Target: UPF0033 domain-containing protein, a bacterial protein: MSSQVIEIDCRGLLCPEPVIRVRKVLEQIEKGTVVAFVDAGAPKENVSRMAKSMGYYVEIEQIEDGFKITIKK
Starting binder, a nanobody: QVQLVESGGGLVQAGGSLRLSCAASGSDVEKYDDGWYRQAPGKQRELVATIDGGGKTKYADSVKGRFTISRDNAKNTVYLQMNSLKPEDTAVYYCRHEEKLGYVRITYWGQGTQVTVSS

A model of the two together, with the target as the first chain:
Amino acid sequence: MSSQVIEIDCRGLLCPEPVIRVRKVLEQIEKGTVVAFVDAGAPKENVSRMAKSMGYYVEIEQIEDGFKITIKK
Amino acid sequence: QVQLVESGGGLVQAGGSLRLSCAASGSDVEKYDDGWYRQAPGKQRELVATIDGGGKTKYADSVKGRFTISRDNAKNTVYLQMNSLKPEDTAVYYCRHEEKLGYVRITYWGQGTQVTVSS
């Protein structure tokens, strides 16, 4: 089975939208990688904690206009 | 669940042709934006061709006149016809599908298909 990368651009969204949108995608896939983009520290921490609680590994990279959050199992 | 399956890659001699296919499920290619990107070893992924929901196409200058992106809405599939292939076209080709849902954009990438053009 092929692995897939899904990118979700949540920059510009107000709380709690980044967590809600990323969670919905994670609930719909069994495998692959989800990359979320957020523009502030609070959504970065909240998305990371939610993904970890669902059993995913999380890597965070600071980028020019926010954070790139890579989520995979 | 959105899935993209690329096919049609392979080894071809310079001057030859290949047709790549990207079969989508879980989202309509007719409705949203699709494209082909490529990544050669040691280089960043670059745009090759796009087709928007209205059927408007755009191409990288390096492929203009040689490559054609098209779509078959009944098969929910996007194609890249590659003619007059050159060794510099050697790369992994990725299908990209982008949904715009309100203010959020969700981009799906396929696994990629290898295209190798020998001299």
Every structure and every verdict below is a prediction model's opinion of the interface, not something measured in a laboratory.

## Mutant 1: Y103D + I106F + T107S + Y108R

Problem: All four mutations fall in CDR3, the nanobody's third variable loop. In the starting design, Y103 only grazes the target's L13, I106 lies against I8, T107 shares a backbone-to-backbone hydrogen bond with E7, and Y108 covers I6. What happens when all four change together?

Solution: The mutant is predicted to be harmless, neither better nor worse, so the starting design remains the working design. F106 now reaches the target's I6, I8 and V25, R108 rests on Q4 and I6, and S107 keeps the bond to E7. Unchanged R105, however, loses its backbone bond and salt bridge with the target's D9. Perhaps the new contacts and the lost charge pairing cancel out.

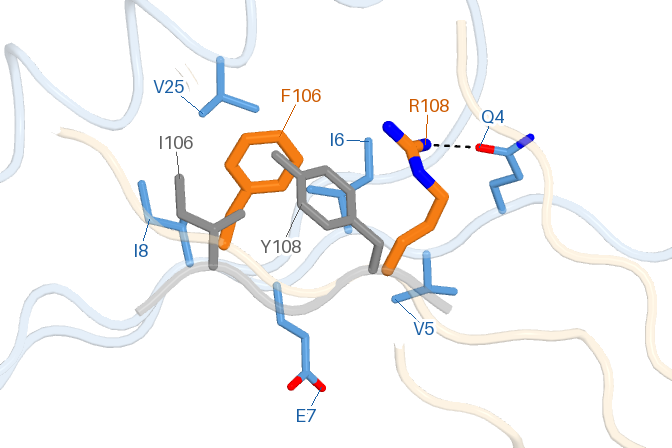
Close-up of I106F and Y108R beside target residues Q4, V5, I6, E7, I8 and V25, with old side chains gray, new ones orange and the target blue. Dashes in these pictures mark polar contacts in a single prediction; a bond that most other predictions lack is treated as absent in the text.

## Mutant 2: Y103F + I106V + Y108P

Problem: The same stretch of CDR3 is altered again from the starting design. Y103 has only a slight contact with the target's L13, while I106 and Y108 cover I8 and I6. Can a phenylalanine, a smaller valine and a proline do these jobs?

Solution: This mutant underperforms the working design in silico, and nothing is carried forward. The model gives no dependable placement for the three new residues, so their contacts cannot be read. One plausible reason is size: valine and proline offer less surface to the target's isoleucines than the residues they replace.

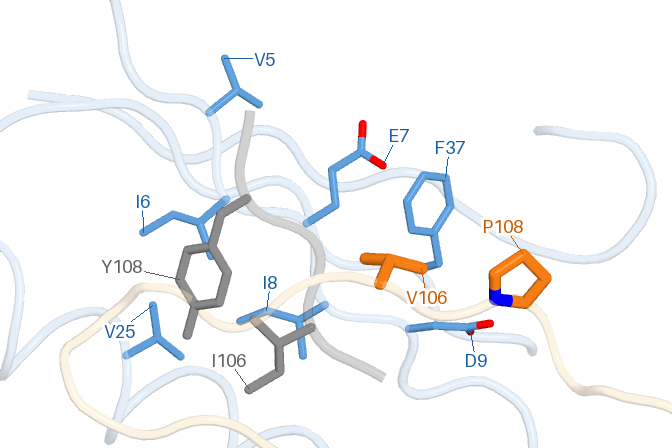
Close-up of I106V and Y108P, with target residues V5, I6, E7, I8, D9, V25 and F37.

## Mutant 3: L101D + Y103P + I106F + T107S

Problem: Two mutations seen earlier, I106F and T107S, return with two new CDR3 partners. L101 grazes the target's R21 and Y103 grazes L13, while I106 lies on I8 and T107 holds E7 through the backbone. Does this combination suit the site?

Solution: It is more likely to bind, by the model, and all four mutations enter the working design. D101 forms a salt bridge with the target's R21, plus a hydrogen bond from its own backbone. P103 sits firmly on L13, F106 stays on I8, and S107 keeps its backbone bond while also touching E7. The likely gain is charge pairing, an acid now facing a basic arginine, though the four mutations are not separated here.

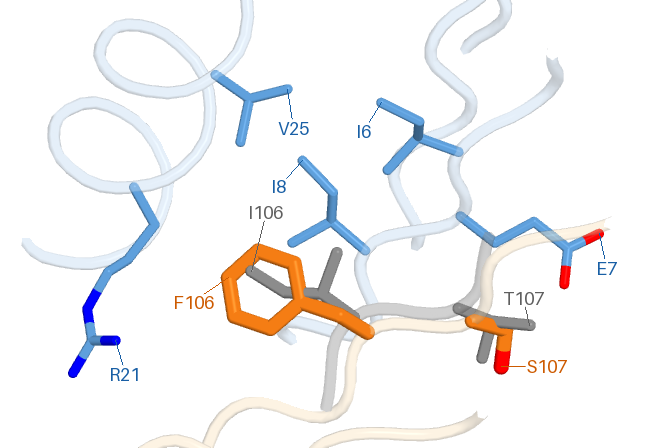
Close-up of I106F and T107S, with target residues I6, E7, I8, R21 and V25.

## Mutant 4: D101S + S107H + Y108T

Problem: In the working design, D101 pairs with the target's R21, S107 bonds to E7 through the backbone and touches it, and Y108 covers I6. All three CDR3 positions now change. Can serine, histidine and threonine keep these contacts?

Solution: Predicted affinity falls sharply, and the working design stands. The model cannot place the new side chains with any certainty. Serine carries no charge, so it cannot form the salt bridge that D101 makes with R21; that may be part of the loss, but the other two mutations could matter as much.

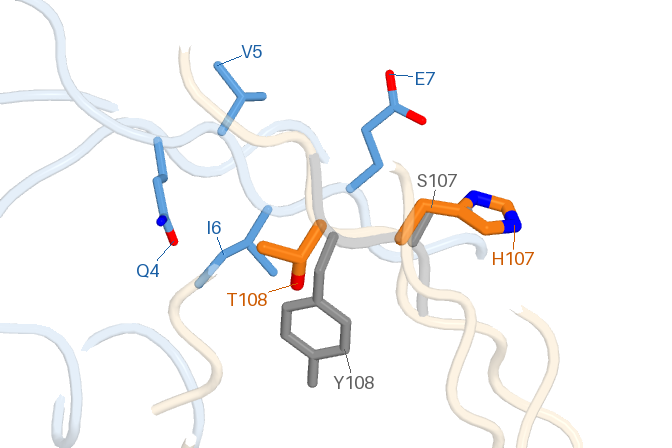
Close-up of S107H and Y108T, with target residues Q4, V5, I6 and E7.

## Mutant 5: D101Q + R105Y + Y108T

Problem: D101 and R105 both make salt bridges from CDR3, the first with the target's R21 and the second with D9. R105 also shares a backbone bond with D9 and sits near R11, a residue of like charge. Y108 covers I6. What if both charged residues become neutral and Y108 becomes threonine?

Solution: The mutant is predicted to be very harmful, so the working design is unchanged. No reliable position emerges for Q101, Y105 or T108. Neither glutamine nor tyrosine can supply the charge of the residue it replaces, so losing two salt bridges is a reasonable suspicion.

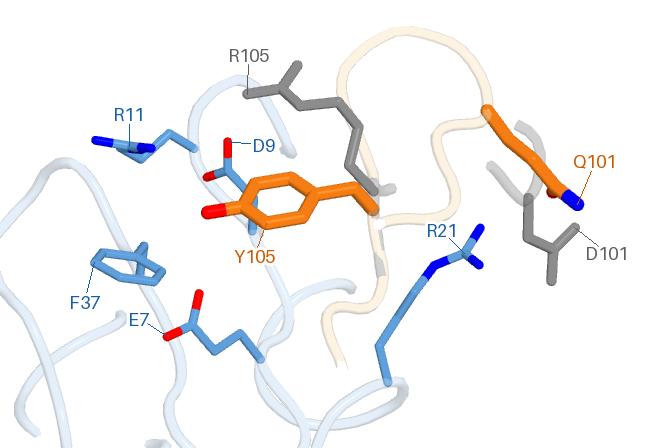
Close-up of R105Y and D101Q, with target residues E7, D9, R11, R21 and F37.

## Mutant 6: E30I + E98R

Problem: E30 sits in CDR1 and E98 in CDR3, and neither has a lasting contact with the target. One acid becomes a greasy isoleucine, the other a basic arginine. Can mutations away from the contact surface matter?

Solution: By the model they do: predicted affinity rises, and both mutations join the working design. Yet I30 and R98 have no steady contact with the target either. The contacts do not explain the gain, and the pair was tested only together, so neither mutation can claim it.

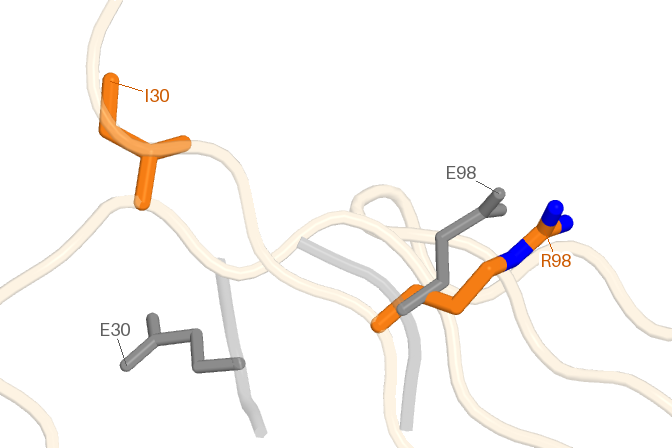
Close-up of E30I and E98R, the old binder laid onto the new pose, with no target residue near enough to be drawn.

## Mutant 7: V104A + R105H + Y108D

Problem: Three contact residues of CDR3 change. V104 rests on the target's R21, R105 holds D9 by a backbone bond, a salt bridge and direct packing, and Y108 covers I6. Can alanine, histidine and aspartate take over?

Solution: The mutant is far less likely to bind, by the model, and is set aside. The new residues have no trustworthy placement. Aspartate is charged and small, a poor match for the greasy I6 that tyrosine covers, which may contribute alongside the changes at 104 and 105.

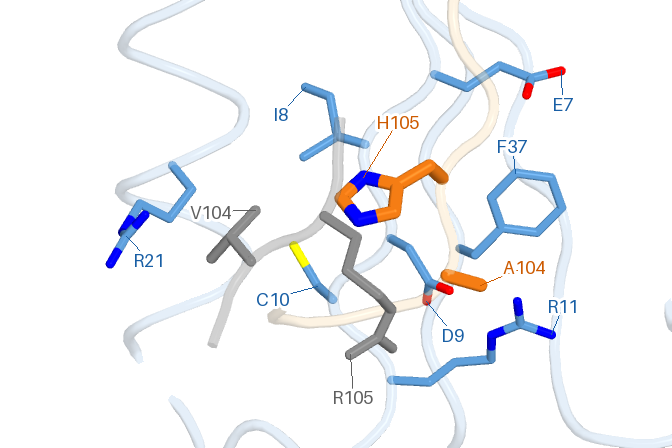
Close-up of V104A and R105H, laid onto the earlier design's pose, with target residues E7, I8, D9, C10, R11, R21 and F37.

## Mutant 8: F106W + Y108V

Problem: F106 and Y108 are the CDR3 aromatics lying on the target's I8 and I6. One mutation makes the first side chain larger; the other replaces the second with a small aliphatic one. Does the site tolerate both?

Solution: It is predicted to be badly harmful, and the working design keeps both aromatics. The model does not settle on a position for either new residue. Tryptophan may be too bulky beside I8, or valine too small to cover I6; this test cannot say which.

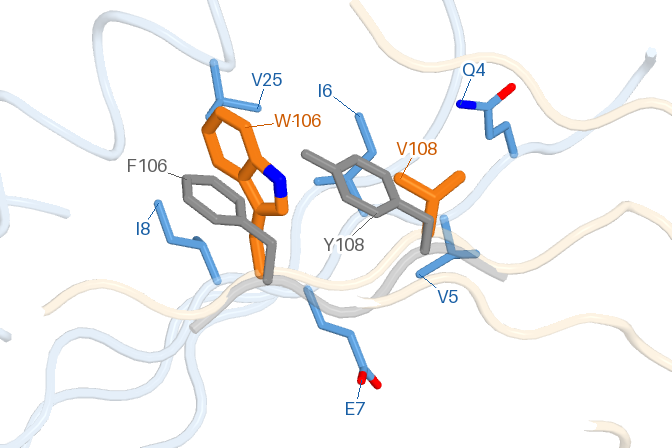
Close-up of F106W and Y108V, with target residues Q4, V5, I6, E7, I8 and V25.

## Mutant 9: P103N + R105H

Problem: In CDR3, P103 rests on the target's L13, and R105 grips D9 through backbone, side-chain packing and charge. What do asparagine and histidine retain?

Solution: The mutant underperforms in silico, and neither mutation is kept. H105 still has the backbone bond to D9 but not the salt bridge or the packing. N103 only brushes D9 and L13. A likely cause is charge: histidine is mostly neutral near physiological pH, so it pairs less well with an aspartate than arginine does.

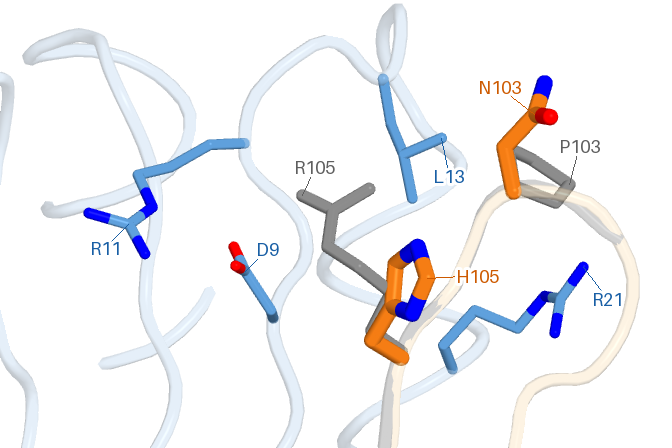
Close-up of R105H and P103N, with target residues D9, R11, L13 and R21.

## Mutant 10: V104I + F106Y + S107R + Y108F

Problem: Four neighbors in CDR3 change, mostly to similar or larger side chains. V104 lies on the target's R21, F106 on I8 and Y108 on I6, while S107 bonds to and touches E7. Does extra reach help?

Solution: Predicted affinity decreases greatly, so the working design stays. On paper the contacts look richer: I104 touches C10, L13 and R21, R107 adds a salt bridge with E7, and Y106 and F108 remain on I8 and I6. Elsewhere, D101 loses its backbone bond to R21, and framework residue W109 loses a hydrogen bond to E7. Those losses may count, but the contacts do not fully explain so large a drop.

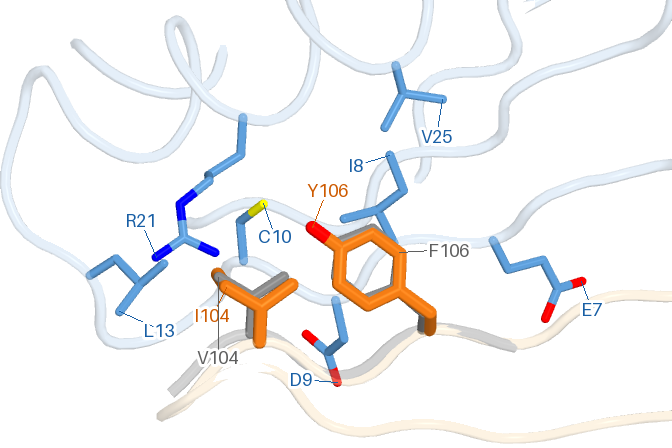
Close-up of V104I and F106Y, with target residues E7, I8, D9, C10, L13, R21 and V25.

## Mutant 11: V104I + R105W + F106I + S107K

Problem: V104 touches the target's R21, R105 grips D9, F106 covers I8, and S107 bonds to and touches E7. All four change at once. Can a tryptophan replace the arginine while its neighbors shift too?

Solution: The mutant is much less likely to bind, by the model, and is not adopted. W105 merely skims E7, I8 and D9, with no backbone bond or salt bridge, and I106 has only light contact with I6 and E7. I104 gains L13, but P103 leaves it. K107 keeps the backbone bond to E7. D101 picks up a salt bridge with the target's K24, yet uncharged tryptophan cannot replace the lost pairing with D9, a probable part of the decline.

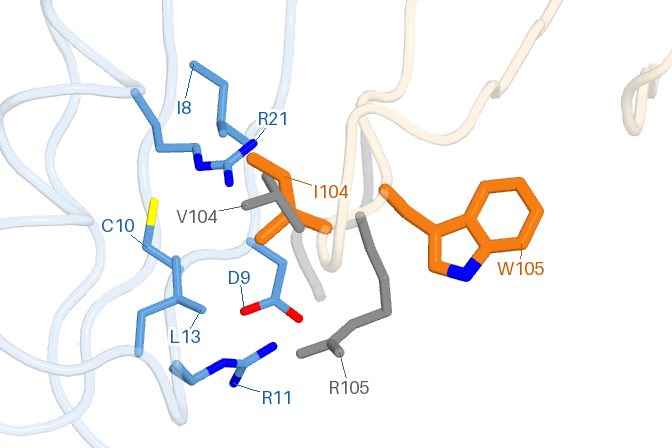
Close-up of V104I and R105W, with target residues I8, D9, C10, R11, L13 and R21.

## Mutant 12: D101T + V104L + R105K

Problem: The two CDR3 salt bridges are tested again. D101 pairs with the target's R21, and R105 pairs with D9; V104, between them, touches R21. Is lysine, which keeps the positive charge, enough at 105?

Solution: The combination is predicted to be severely harmful, and the working design is untouched. T101 loses steady contact with the target. K105 keeps the backbone bond to D9, but no salt bridge appears despite its charge. L104 still rests on R21. Neutral threonine cannot pair with R21, which probably hurts, although the mutations are not separated.

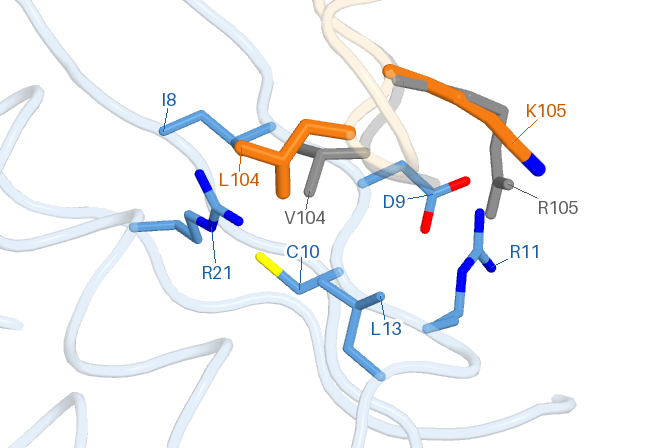
Close-up of V104L and R105K, with target residues I8, D9, C10, R11, L13 and R21.

## Mutant 13: D33G + K56R + P103G + F106I

Problem: D33 in CDR1 and K56 in CDR2 have no steady contact with the target. P103 and F106, in CDR3, lie on L13 and I8. What follows from changing both distant and touching residues?

Solution: The mutant underperforms the working design in silico, so all four mutations are dropped. G33 and R56 remain clear of the target. G103 hardly meets L13, I106 has only faint contact with I6, E7 and I8, and S107 no longer rests on E7. Glycine has no side chain with which to cover L13, a likely contributor.

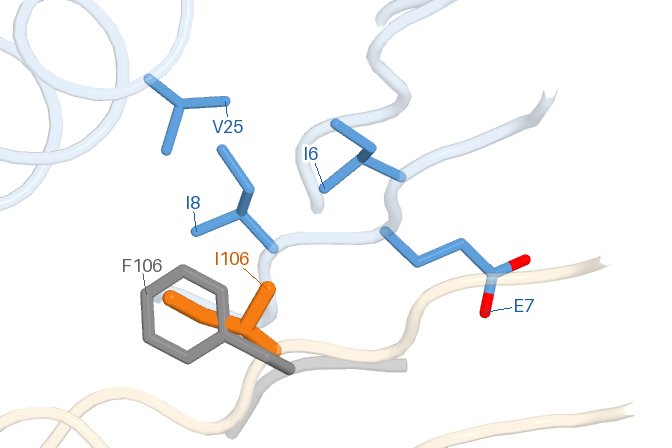
Close-up of F106I, with target residues I6, E7, I8 and V25.

## Mutant 14: K31Y + D33G + K100R

Problem: K31 and D33 belong to CDR1 and K100 to CDR3, and none has a steady contact with the target. D33G appears again, now in different company. Do these three mutations change anything?

Solution: The mutant outperforms the working design in silico, and all three mutations are carried forward. The new residues still do not touch the target steadily. Instead, unchanged residues gain contacts: the binder's Q1 forms a hydrogen bond with the target's Q28, and its R96 a salt bridge with E7. That opposite-charge pair may help, but how the mutations bring it about is unclear.

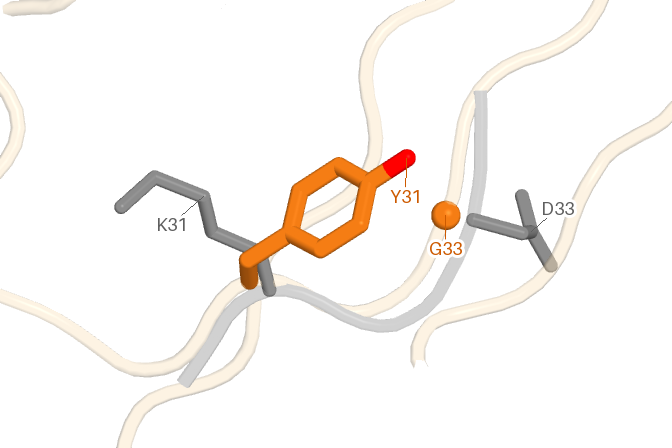
Close-up of K31Y and D33G, with no target residue near enough to be drawn.

## Mutant 15: V104L + S107V + Y108H

Problem: In CDR3, V104 lies on the target's R21, S107 bonds to and touches E7, and Y108 covers I6. Can leucine, valine and histidine fill these places?

Solution: Predicted affinity drops by a wide margin, and the working design remains. Most local contacts survive: L104 reaches I8, C10 and R21, V107 keeps E7, and H108 stays on I6. Q1 moves onto I6 and V25. The binder's R96 loses its salt bridge with E7, a possible cost, but the contacts alone do not account for the size of the fall.

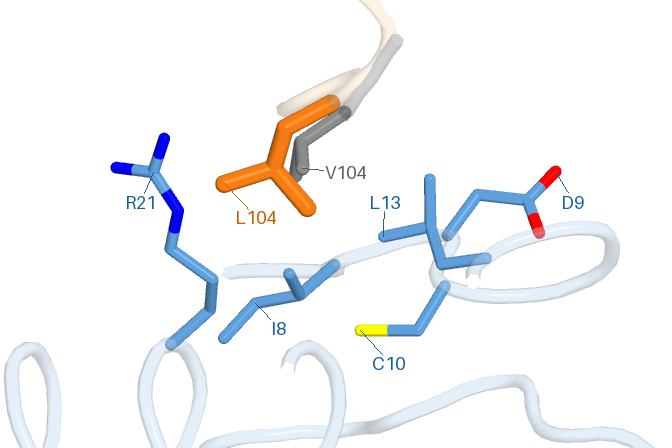
Close-up of V104L, with target residues I8, D9, C10, L13 and R21.

## Mutant 16: R96Y + V104L + R105K + Y108L

Problem: R96 and R105, both in CDR3, make salt bridges with the target's E7 and D9. V104 touches R21, and Y108 covers I6. Can the loop lose one arginine, swap the other for lysine and change two greasy contacts as well?

Solution: The model expects a heavy loss of binding, and the working design keeps all four residues. It offers no firm placement for the new ones. Tyrosine has no positive charge to pair with E7, a likely weakness, though not one this combination isolates.

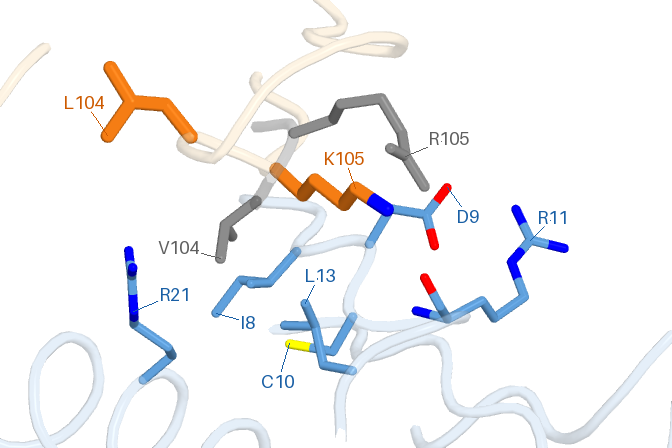
Close-up of R105K and V104L, laid onto the earlier design's pose, with target residues I8, D9, C10, R11, L13 and R21.

## Mutant 17: Y32I + R105F + F106I

Problem: Y32 in CDR1 has no steady contact with the target. In CDR3, R105 grips D9 and F106 lies on I8. What happens if the arginine becomes aromatic and its aromatic neighbor becomes aliphatic?

Solution: The mutant is predicted to be harmful, and none of its mutations is retained. F105 keeps the backbone bond to D9 but loses the packing and the salt bridge, as expected for an uncharged side chain. I106 makes only passing contact with I6, E7 and I8. V104 gains I8 and P103 gains R21, but these additions do not appear to compensate.

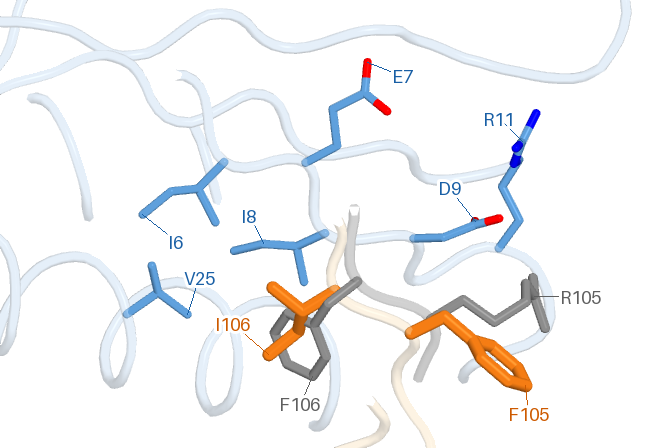
Close-up of R105F and F106I, with target residues I6, E7, I8, D9, R11 and V25.

## The design that emerges

The best design overall is the working design set by mutant 14. It carries E30I + K31Y + D33G + E98R + K100R + L101D + Y103P + I106F + T107S, and its predicted affinity is far above that of the starting design. The model is moderately confident in its interface.

Final binder: QVQLVESGGGLVQAGGSLRLSCAASGSDVIYYGDGWYRQAPGKQRELVATIDGGGKTKYADSVKGRFTISRDNAKNTVYLQMNSLKPEDTAVYYCRHRERDGPVRFSYWGQGTQVTVSS

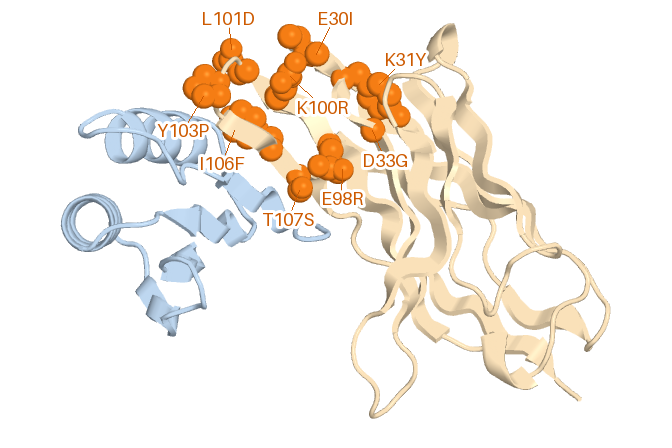
The whole final complex, target pale blue and binder pale orange, with the side chains that differ from the start shown as orange spheres.

## What this target wants from a binder

The predictions favor a CDR3 that holds the target's V5, E7 and D9 through backbone hydrogen bonds and places matching side chains around them. At 105 they favor arginine, paired with D9: every replacement tried, lysine included, came in a losing mutant. At 101 they favor aspartate facing R21, since serine, glutamine and threonine all appear in heavy losses. Arginine at 96, facing E7, also looks worth keeping.

Greasy contacts matter too. The predictions favor phenylalanine at 106 on I8, tyrosine at 108 on I6, proline at 103 on L13 and valine at 104 beside R21. Small serine at 107 suits E7; a larger arginine there gained a salt bridge, yet its mutant still fell far behind. Extra contacts are therefore no guarantee of a better prediction.

What to avoid, by the same predictions, is neutralizing the charged pairs or trimming the side chains that cover the isoleucines. These lessons keep some doubt, because every mutant combined several mutations. The gains from changes at 30, 31, 33, 98 and 100 are real only within the model, and the contacts do not explain them.